# Substitutions in a minibinder against very short patch repair endonuclease

Target, bacterial very short patch repair endonuclease: MADCVSSDLRRRIMASIKAKDTRAELLVRRYLHRQGFRYRTNDRRLPGTPDIVLPKYRTVIFINGCFWHAHHGCSRYTLPTSNQEFWREKLAKNRERDQRTTALLLSQGWRVLVVWECELATRRLREETLSGLVNEIYNN

Starting minibinder, 68 residues: MEWLREELQPRAPSLARAAGKELASAEVEPDPRDRDGAVLTLRFRDGSTRTFEAARVVGNLLSYREAR

Structure prediction before any mutation:
């Protein structure tokens, strides 16, 4: 018998590993555009290729998937029941990479904001999160 | 505050490497100016320090910056 991850869980994991221009990214970008912000997206010249870069505010924003970036305390972050050693090690490496990316950005004088996808899941939560994000950008 | 300590303390080695300096100590304390925030202070063996602020803003949104 092979150790099996549910097909639904595996499918969600694979989808979260890689889409560019995810729905969450588009929601945040659209909101910031409507608020009048000028920004760059997916800037490969910066550590970690931040999803959104606001040079005027010396700020970068990462929009993180909850499983892949190991969102602590989130229901979407649940290790598969099989292959737990593999997943634990893989997610630990991602966490270490995230830590290095943040350190490099801070050392280059950037403020780093992290938005989790689960905080954009409902309309009410989205409005709260996005208005708070704008307030934080201005609190420079 | 324990949650922010768990987020900040492990970042100290990476921040020291990014600064190109040998770390002597790393301390996380509550931010006196922000009850939802914490301050990470790195002290290097050459006597210099670097200070970073982090805060939980609106649910779990995280904000990181180097203090002035």
């Amino acid at each position: 018998m092979a150790d099996c991850v549910s097909s639904d869980l595996r499918r969600r994991i694979m989808a979260s590993i890689k889409a560019k221009d995810t729905r969450a990214e588009l929601l945040v970008r659209r909101y910031l555009h409507r608020q009048g912000f000028r920004y760059r997206t997916n800037d490969r010249r910066l550590p970690g290729t931040p999803d959104i870069v606001l040079p005027k505010y010396r700020t970068v924003i990462f929009i993180n998937g909850c499983f892949w970036h190991a969102h602590h305390g989130c229901s979407r972050y649940t290790l598969p029941t099989s292959n737990q050693e593999f997943w634990r090690e893989k997610l630990a490496k991602n966490r270490e990479r995230d830590q290095r990316t943040t350190a490099l950005l801070l050392s280059q004088g950037w403020r780093v904001l992290v938005v989790w996808e689960c905080e954009l899941a409902t309309r009410r939560l989205r409005e709260e999160t996005l208005s708070g994000l704008v307030n934080e950008i201005y609190n420079n | 505050m324990e949650w922010l300590r768990e987020e900040l303390q492990p970042r100290a080695p990476s921040l020291a490497r990014a600064a190109g300096k040998e770390l002597a100590s790393a301390e996380v304390e509550p931010d006196p100016r922000d009850r939802d925030g914490a301050v990470l202070t790195l002290r290097f063996r050459d006597g210099s320090t670097r200070t970073f602020e982090a805060a939980r803003v609106v649910g779990n949104l995280l904000s990181y910056r180097e203090a002035r």

All structures and binding effects described here were computed, not measured.

In the starting model, binder strand 4 paired with a target strand through backbone hydrogen bonds, from Leu62 to target Val114 and from Tyr64 to target Val112. Binder helix 1 rested on the target helix carrying Gln99, Ala103 and Leu106, while Val57 and Val58 of binder strand 3 lay against target Glu128, Gly132 and Glu136. This design served as the first running best.

1. When Y64P was applied in strand 4, binding was predicted to weaken greatly. Tyr64 had lain against target Leu106 and Val112 and shared a backbone hydrogen bond with Val112, whereas the mutant could not be placed reliably on the target. Proline lacks an amide hydrogen and fits strands poorly, so it probably disrupted the pairing.

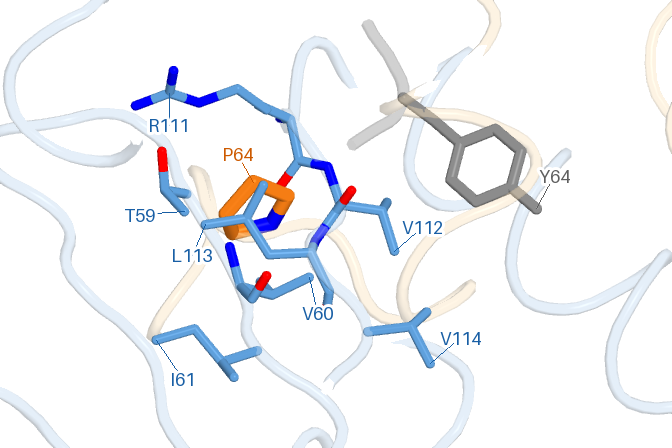
Y64P overlaid on the earlier pose, with the old side chain gray, the new one orange and target residues, including Arg111, Val112 and Val114, blue. Dashes in these pictures mark polar contacts in a single prediction; the text follows the consensus of the predictions, so the two can differ.

2. Against the running best, the mutant combining R11P in helix 1 with L62A in strand 4 lost heavily on predicted affinity. Arg11 had touched target Gln99 and Leu62 had paired with target Val114, but no dependable binding mode remained. A helix distorted by proline or a strand weakened by alanine could be responsible, and the two effects were not separated.

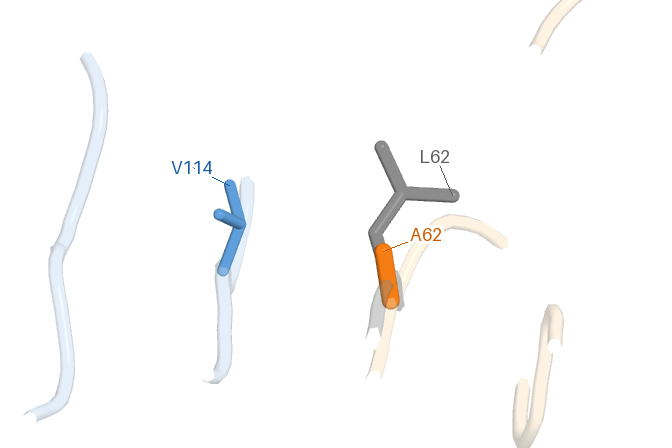
L62A in the binder, shown with target Val114.

3. The L61M mutant probably bound much more strongly, according to the model. Met61 in strand 4 kept the leucine's contacts with target Val115 and Leu133, though not its backbone hydrogen bond to Glu119. Binder Asn60 gained a backbone hydrogen bond to target Trp116 and binder Trp3 met target His72, while binder Ser63 stopped packing against target Glu136. The flexible, unbranched methionine may have let the strand settle better on this hydrophobic patch. L61M was carried forward.

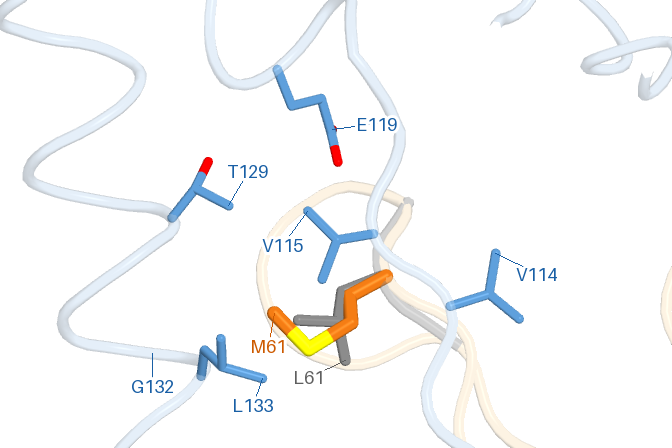
L61M among target Val115, Glu119, Thr129 and Leu133.

4. In the prediction, the S14Y mutant seemed to bind more strongly than the running best. Ser14 in helix 1 had only grazed target Arg100 and Ala103, whereas tyrosine lay against Gln99 and Arg100. Its ring plausibly covered the aliphatic parts of these long side chains, which serine was too short to do. Binder Glu7 also gained a salt bridge with target Arg95, and Trp3 lost its contact with target His72. S14Y was retained.

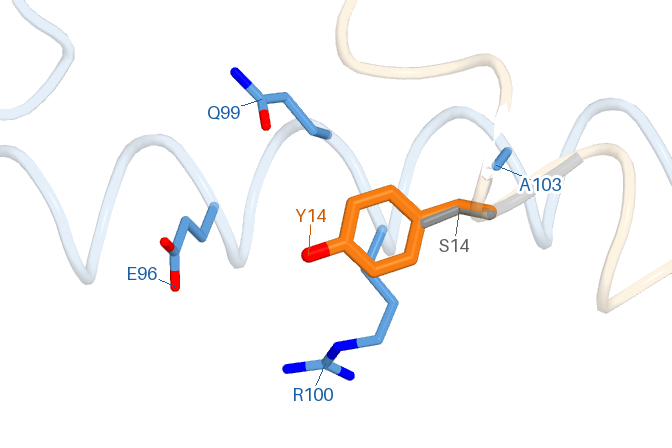
S14Y beside target Glu96, Gln99, Arg100 and Ala103.

5. Binding was next computed for R65Y in strand 4, and it was far weaker than for the running best. Tyrosine still touched target Arg111 and removed a pairing of like charges, but it gave up the salt bridge with target Glu136 and the hydrogen bond to the backbone of target Asn139. Binder Glu6 and Glu7 also lost their polar links to target Arg95. Together, these losses apparently outweighed any relief of repulsion.

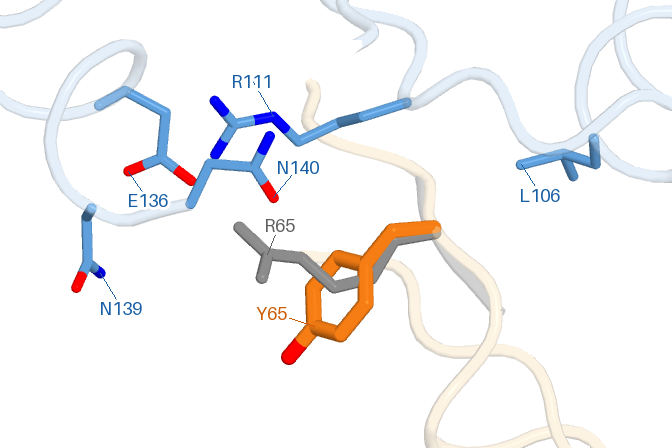
R65Y with target Arg111, Glu136, Asn139 and Asn140.

6. With Y64V applied, binding was expected to persist about unchanged. Valine kept the backbone hydrogen bond with target Val112 and the contact with Leu106, but lost the tyrosine's packing against Thr102 and Val112. Binder Ser63 regained packing against target Glu136. A smaller hydrophobic residue suited to strands thus appeared sufficient, although the running best kept Tyr64.

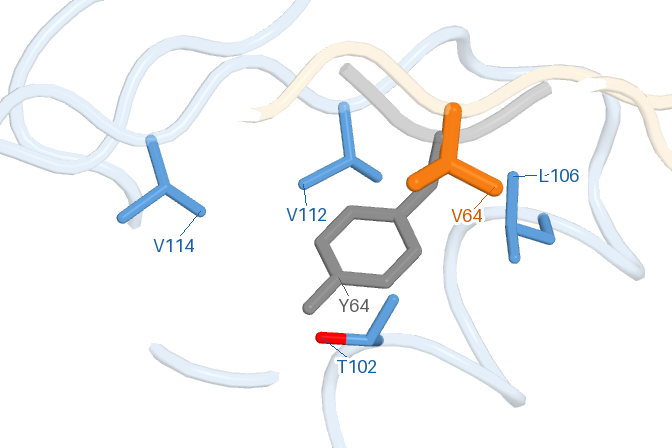
Y64V with target Thr102, Leu106, Val112 and Val114.

7. Against the running best, the mutant carrying P10S and D34R won on predicted affinity. In helix 1, Ser10 formed a hydrogen bond to target Gln99, which proline had merely rested against. In a loop, Arg34 made a salt bridge with target Glu136, where aspartate had made no lasting contact. Binder Trp3 and Ser63 gained packing against target His72 and Glu136, respectively, while hydrogen bonds from binder Glu6 to target Arg95 and from binder Arg11 to target Thr102 disappeared. Either the replacement of a helical proline or the charge reversal near a glutamate could have helped. Both substitutions were carried forward.

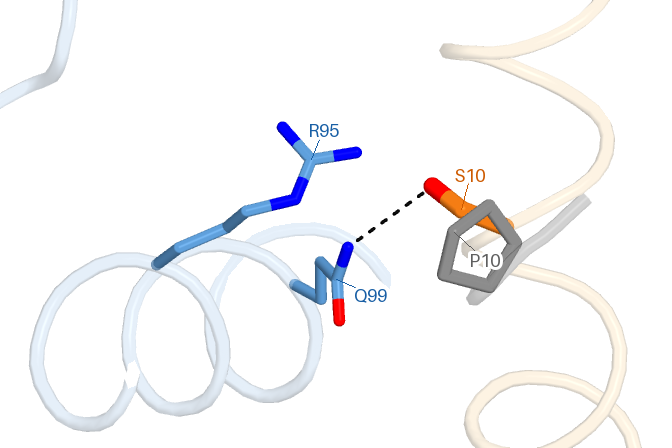
P10S near target Arg95 and Gln99.

8. The L62F mutant was predicted to bind less strongly. Like leucine, phenylalanine paired with and lay against target Val114, and it also reached Trp116. Several contacts appeared elsewhere, but binder Tyr14 lost a hydrogen bond to target Glu96, and binder Arg11 and Met61 lost packing against target Thr102 and Thr129, respectively. The larger ring may have nudged the binder out of its earlier fit.

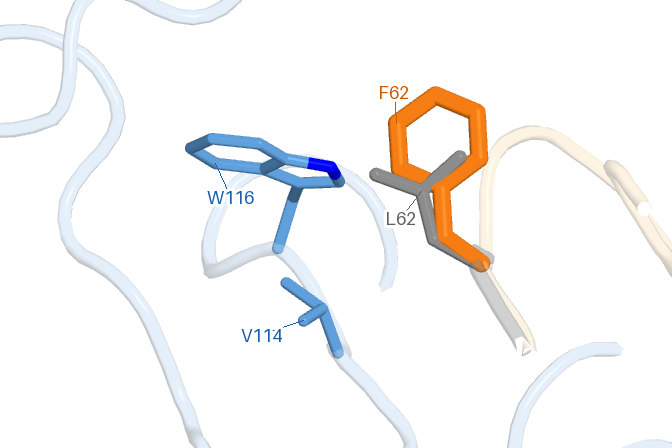
L62F next to target Val114 and Trp116.

9. It seemed from the model that the mutant with R50Y in strand 3 and Y64E in strand 4 bound far less strongly than the running best. Arg50 had only brushed target Ser107, whereas Tyr64 had covered target Thr102, Leu106 and Val112. The mutant gave no trustworthy docked arrangement. A charge on that largely nonpolar patch was the likelier cause, but a contribution from R50Y could not be excluded.

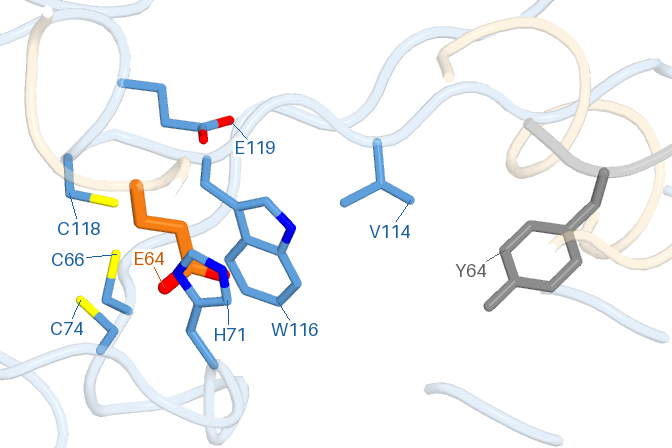
Y64E overlaid on the earlier pose, with target residues including His71, Val114, Trp116 and Glu119.

10. Assessed for binding, the S63N mutant was predicted to roughly match the running best. Asparagine preserved the serine's hydrogen bond and packing with target Glu136 and also touched target Arg111 and Leu113. These extra contacts from strand 4 brought no evident benefit, and Ser63 stayed.

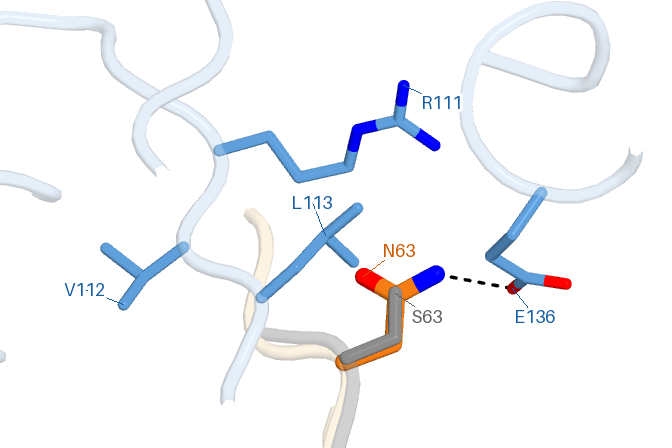
S63N with target Arg111, Val112, Leu113 and Glu136.

11. When W3N was applied in helix 1, modelled binding remained about the same. Tryptophan had rested against target His72, which asparagine scarcely reached, and binder Asn60 lost its packing against target Glu119. The aromatic contact therefore seemed to contribute little. The substitution was not adopted.

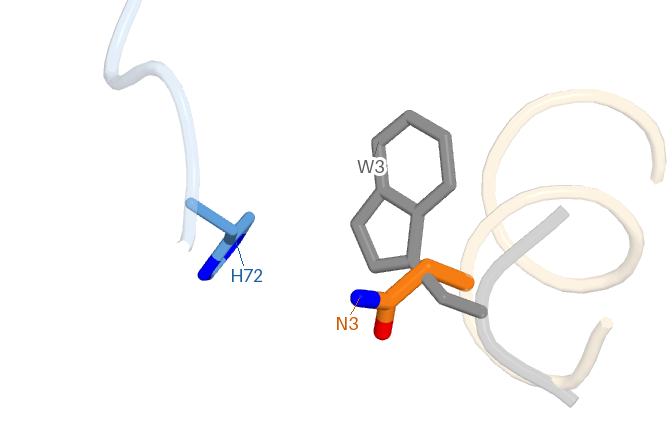
W3N beside target His72.

12. Against the running best, the R65V mutant roughly tied on predicted affinity. Valine still touched target Arg111, without the like charge, but lost the contact with Asn140 and the hydrogen bond to Asn139. Binder Val58 gained contact with target Glu128. Valine may have suited this strand better than the bulky tyrosine of mutant 5. The background also differed, since Arg34 now held the salt bridge to target Glu136 and Arg65 had less to lose. Arg65 was kept.

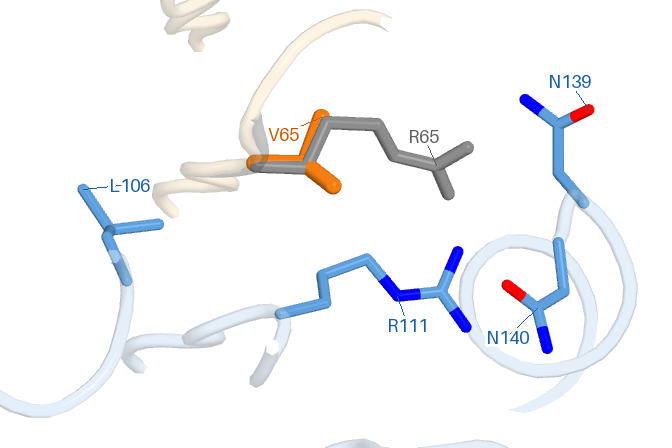
R65V with target Leu106, Arg111, Asn139 and Asn140.

13. The Y64P mutant, now built on the current running best, was predicted to bind far less strongly. Proline touched only target Leu106, losing the backbone hydrogen bond with Val112 and the packing against Thr102 and Val112. Binder Arg11 and Val58 lost contacts too, although Ala18 gained one. Valine had shed the same packing at position 64 without penalty, which pointed to broken strand pairing as the cause.

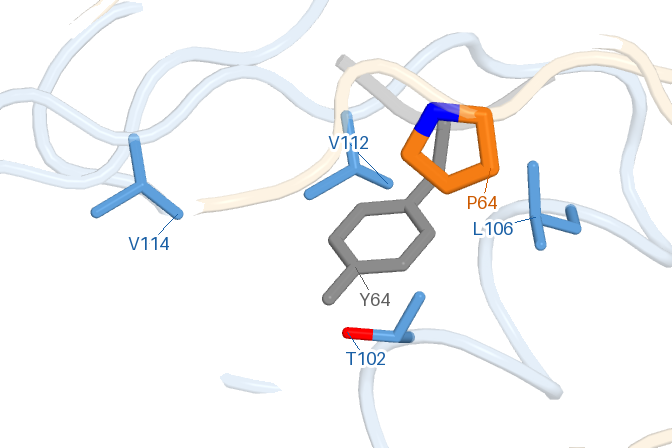
Y64P with target Thr102, Leu106, Val112 and Val114.

14. The L62W mutant appeared in the computation to bind much less strongly than the running best. Tryptophan kept the interactions with target Val114 and reached Trp116, as phenylalanine had. Despite some new packing elsewhere, binder Tyr14 again lost its hydrogen bond to target Glu96, and Met61 its contact with target Thr129. Binder Asn60 also lost its backbone hydrogen bond to target Glu119. The penalty grew with ring size, suggesting limited room at position 62.

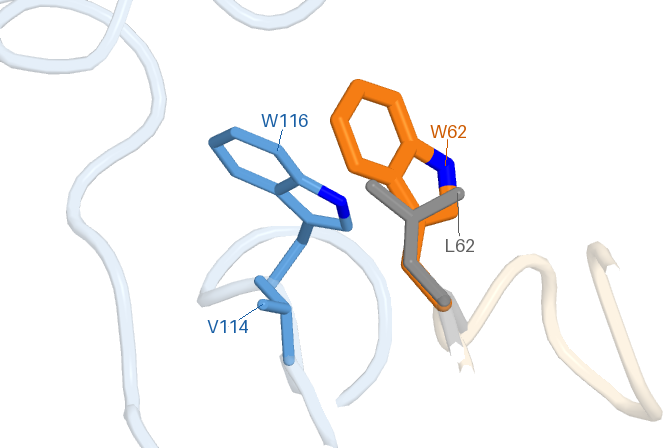
L62W next to target Val114 and Trp116.

15. For the R65P mutant, computed binding fell far below that of the running best. Arginine had engaged target Arg111, Asn139 and Asn140, whereas proline held no stable contact. Helix 1 contacts shifted as well: binder Ser10 and Ala18 gained interactions, while Arg11, Tyr14 and Leu15 lost them. Because valine had been tolerated here, proline probably did its damage by distorting strand 4.

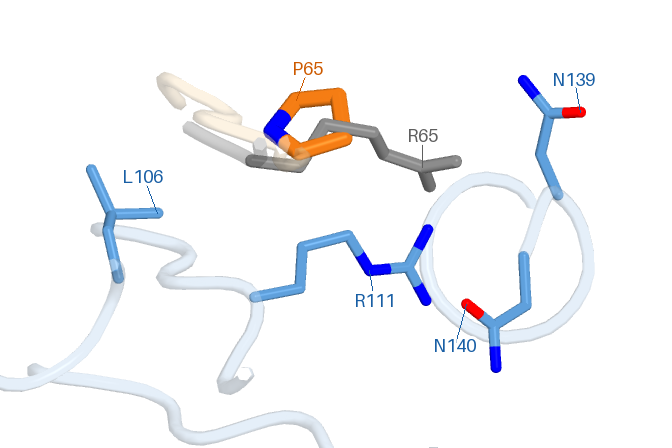
R65P with target Leu106, Arg111, Asn139 and Asn140.

16. With E7Q applied in helix 1, binding was expected to stay about the same. Glu7 had formed a salt bridge with target Arg95, and the neutral glutamine made no persistent contact. The bridge apparently added little, as is common when water competes for charged groups. Glu7 was kept.

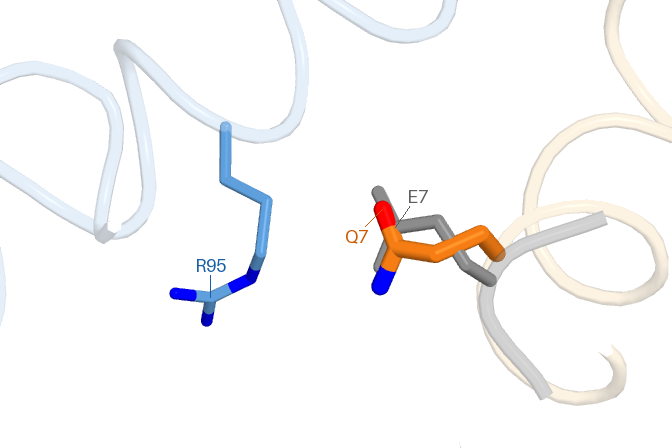
E7Q near target Arg95.

The best design overall was mutant 7, which carried P10S, S14Y, D34R and L61M: MEWLREELQSRAPYLARAAGKELASAEVEPDPRRRDGAVLTLRFRDGSTRTFEAARVVGNMLSYREAR

Its interface was modelled with confidence, and its predicted binding was far stronger than that of the starting design.

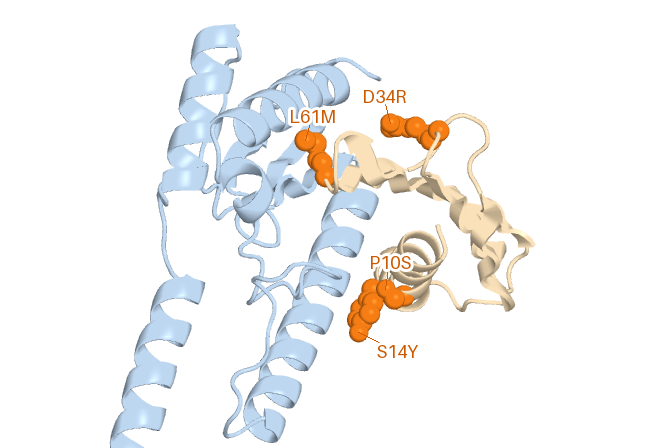
The final complex, with the target pale blue, the binder pale orange and side chains that differ from the start as orange spheres.

Taken together, the predictions favored a binder whose strand 4 paired with target Val112 and Val114. Along that strand, they preferred methionine to leucine at position 61, against target Val115, Thr129 and Leu133, and leucine to aromatic rings at position 62. Position 63 accepted serine or asparagine as a hydrogen-bonding partner for target Glu136, and position 64 accepted tyrosine or valine against target Leu106. Arginine served at position 65, as did valine when Arg34 was present.

On helix 1, the predictions favored tyrosine at position 14, against target Gln99 and Arg100. Ser10 and the loop residue Arg34, facing target Gln99 and Glu136, were supported only as a pair, while the contacts of binder Trp3 and Glu7 each appeared dispensable. The choices to avoid for predicted affinity were proline at position 64 or 65, large rings at 62, tyrosine at 65 in the background tested, and probably a negative charge at 64.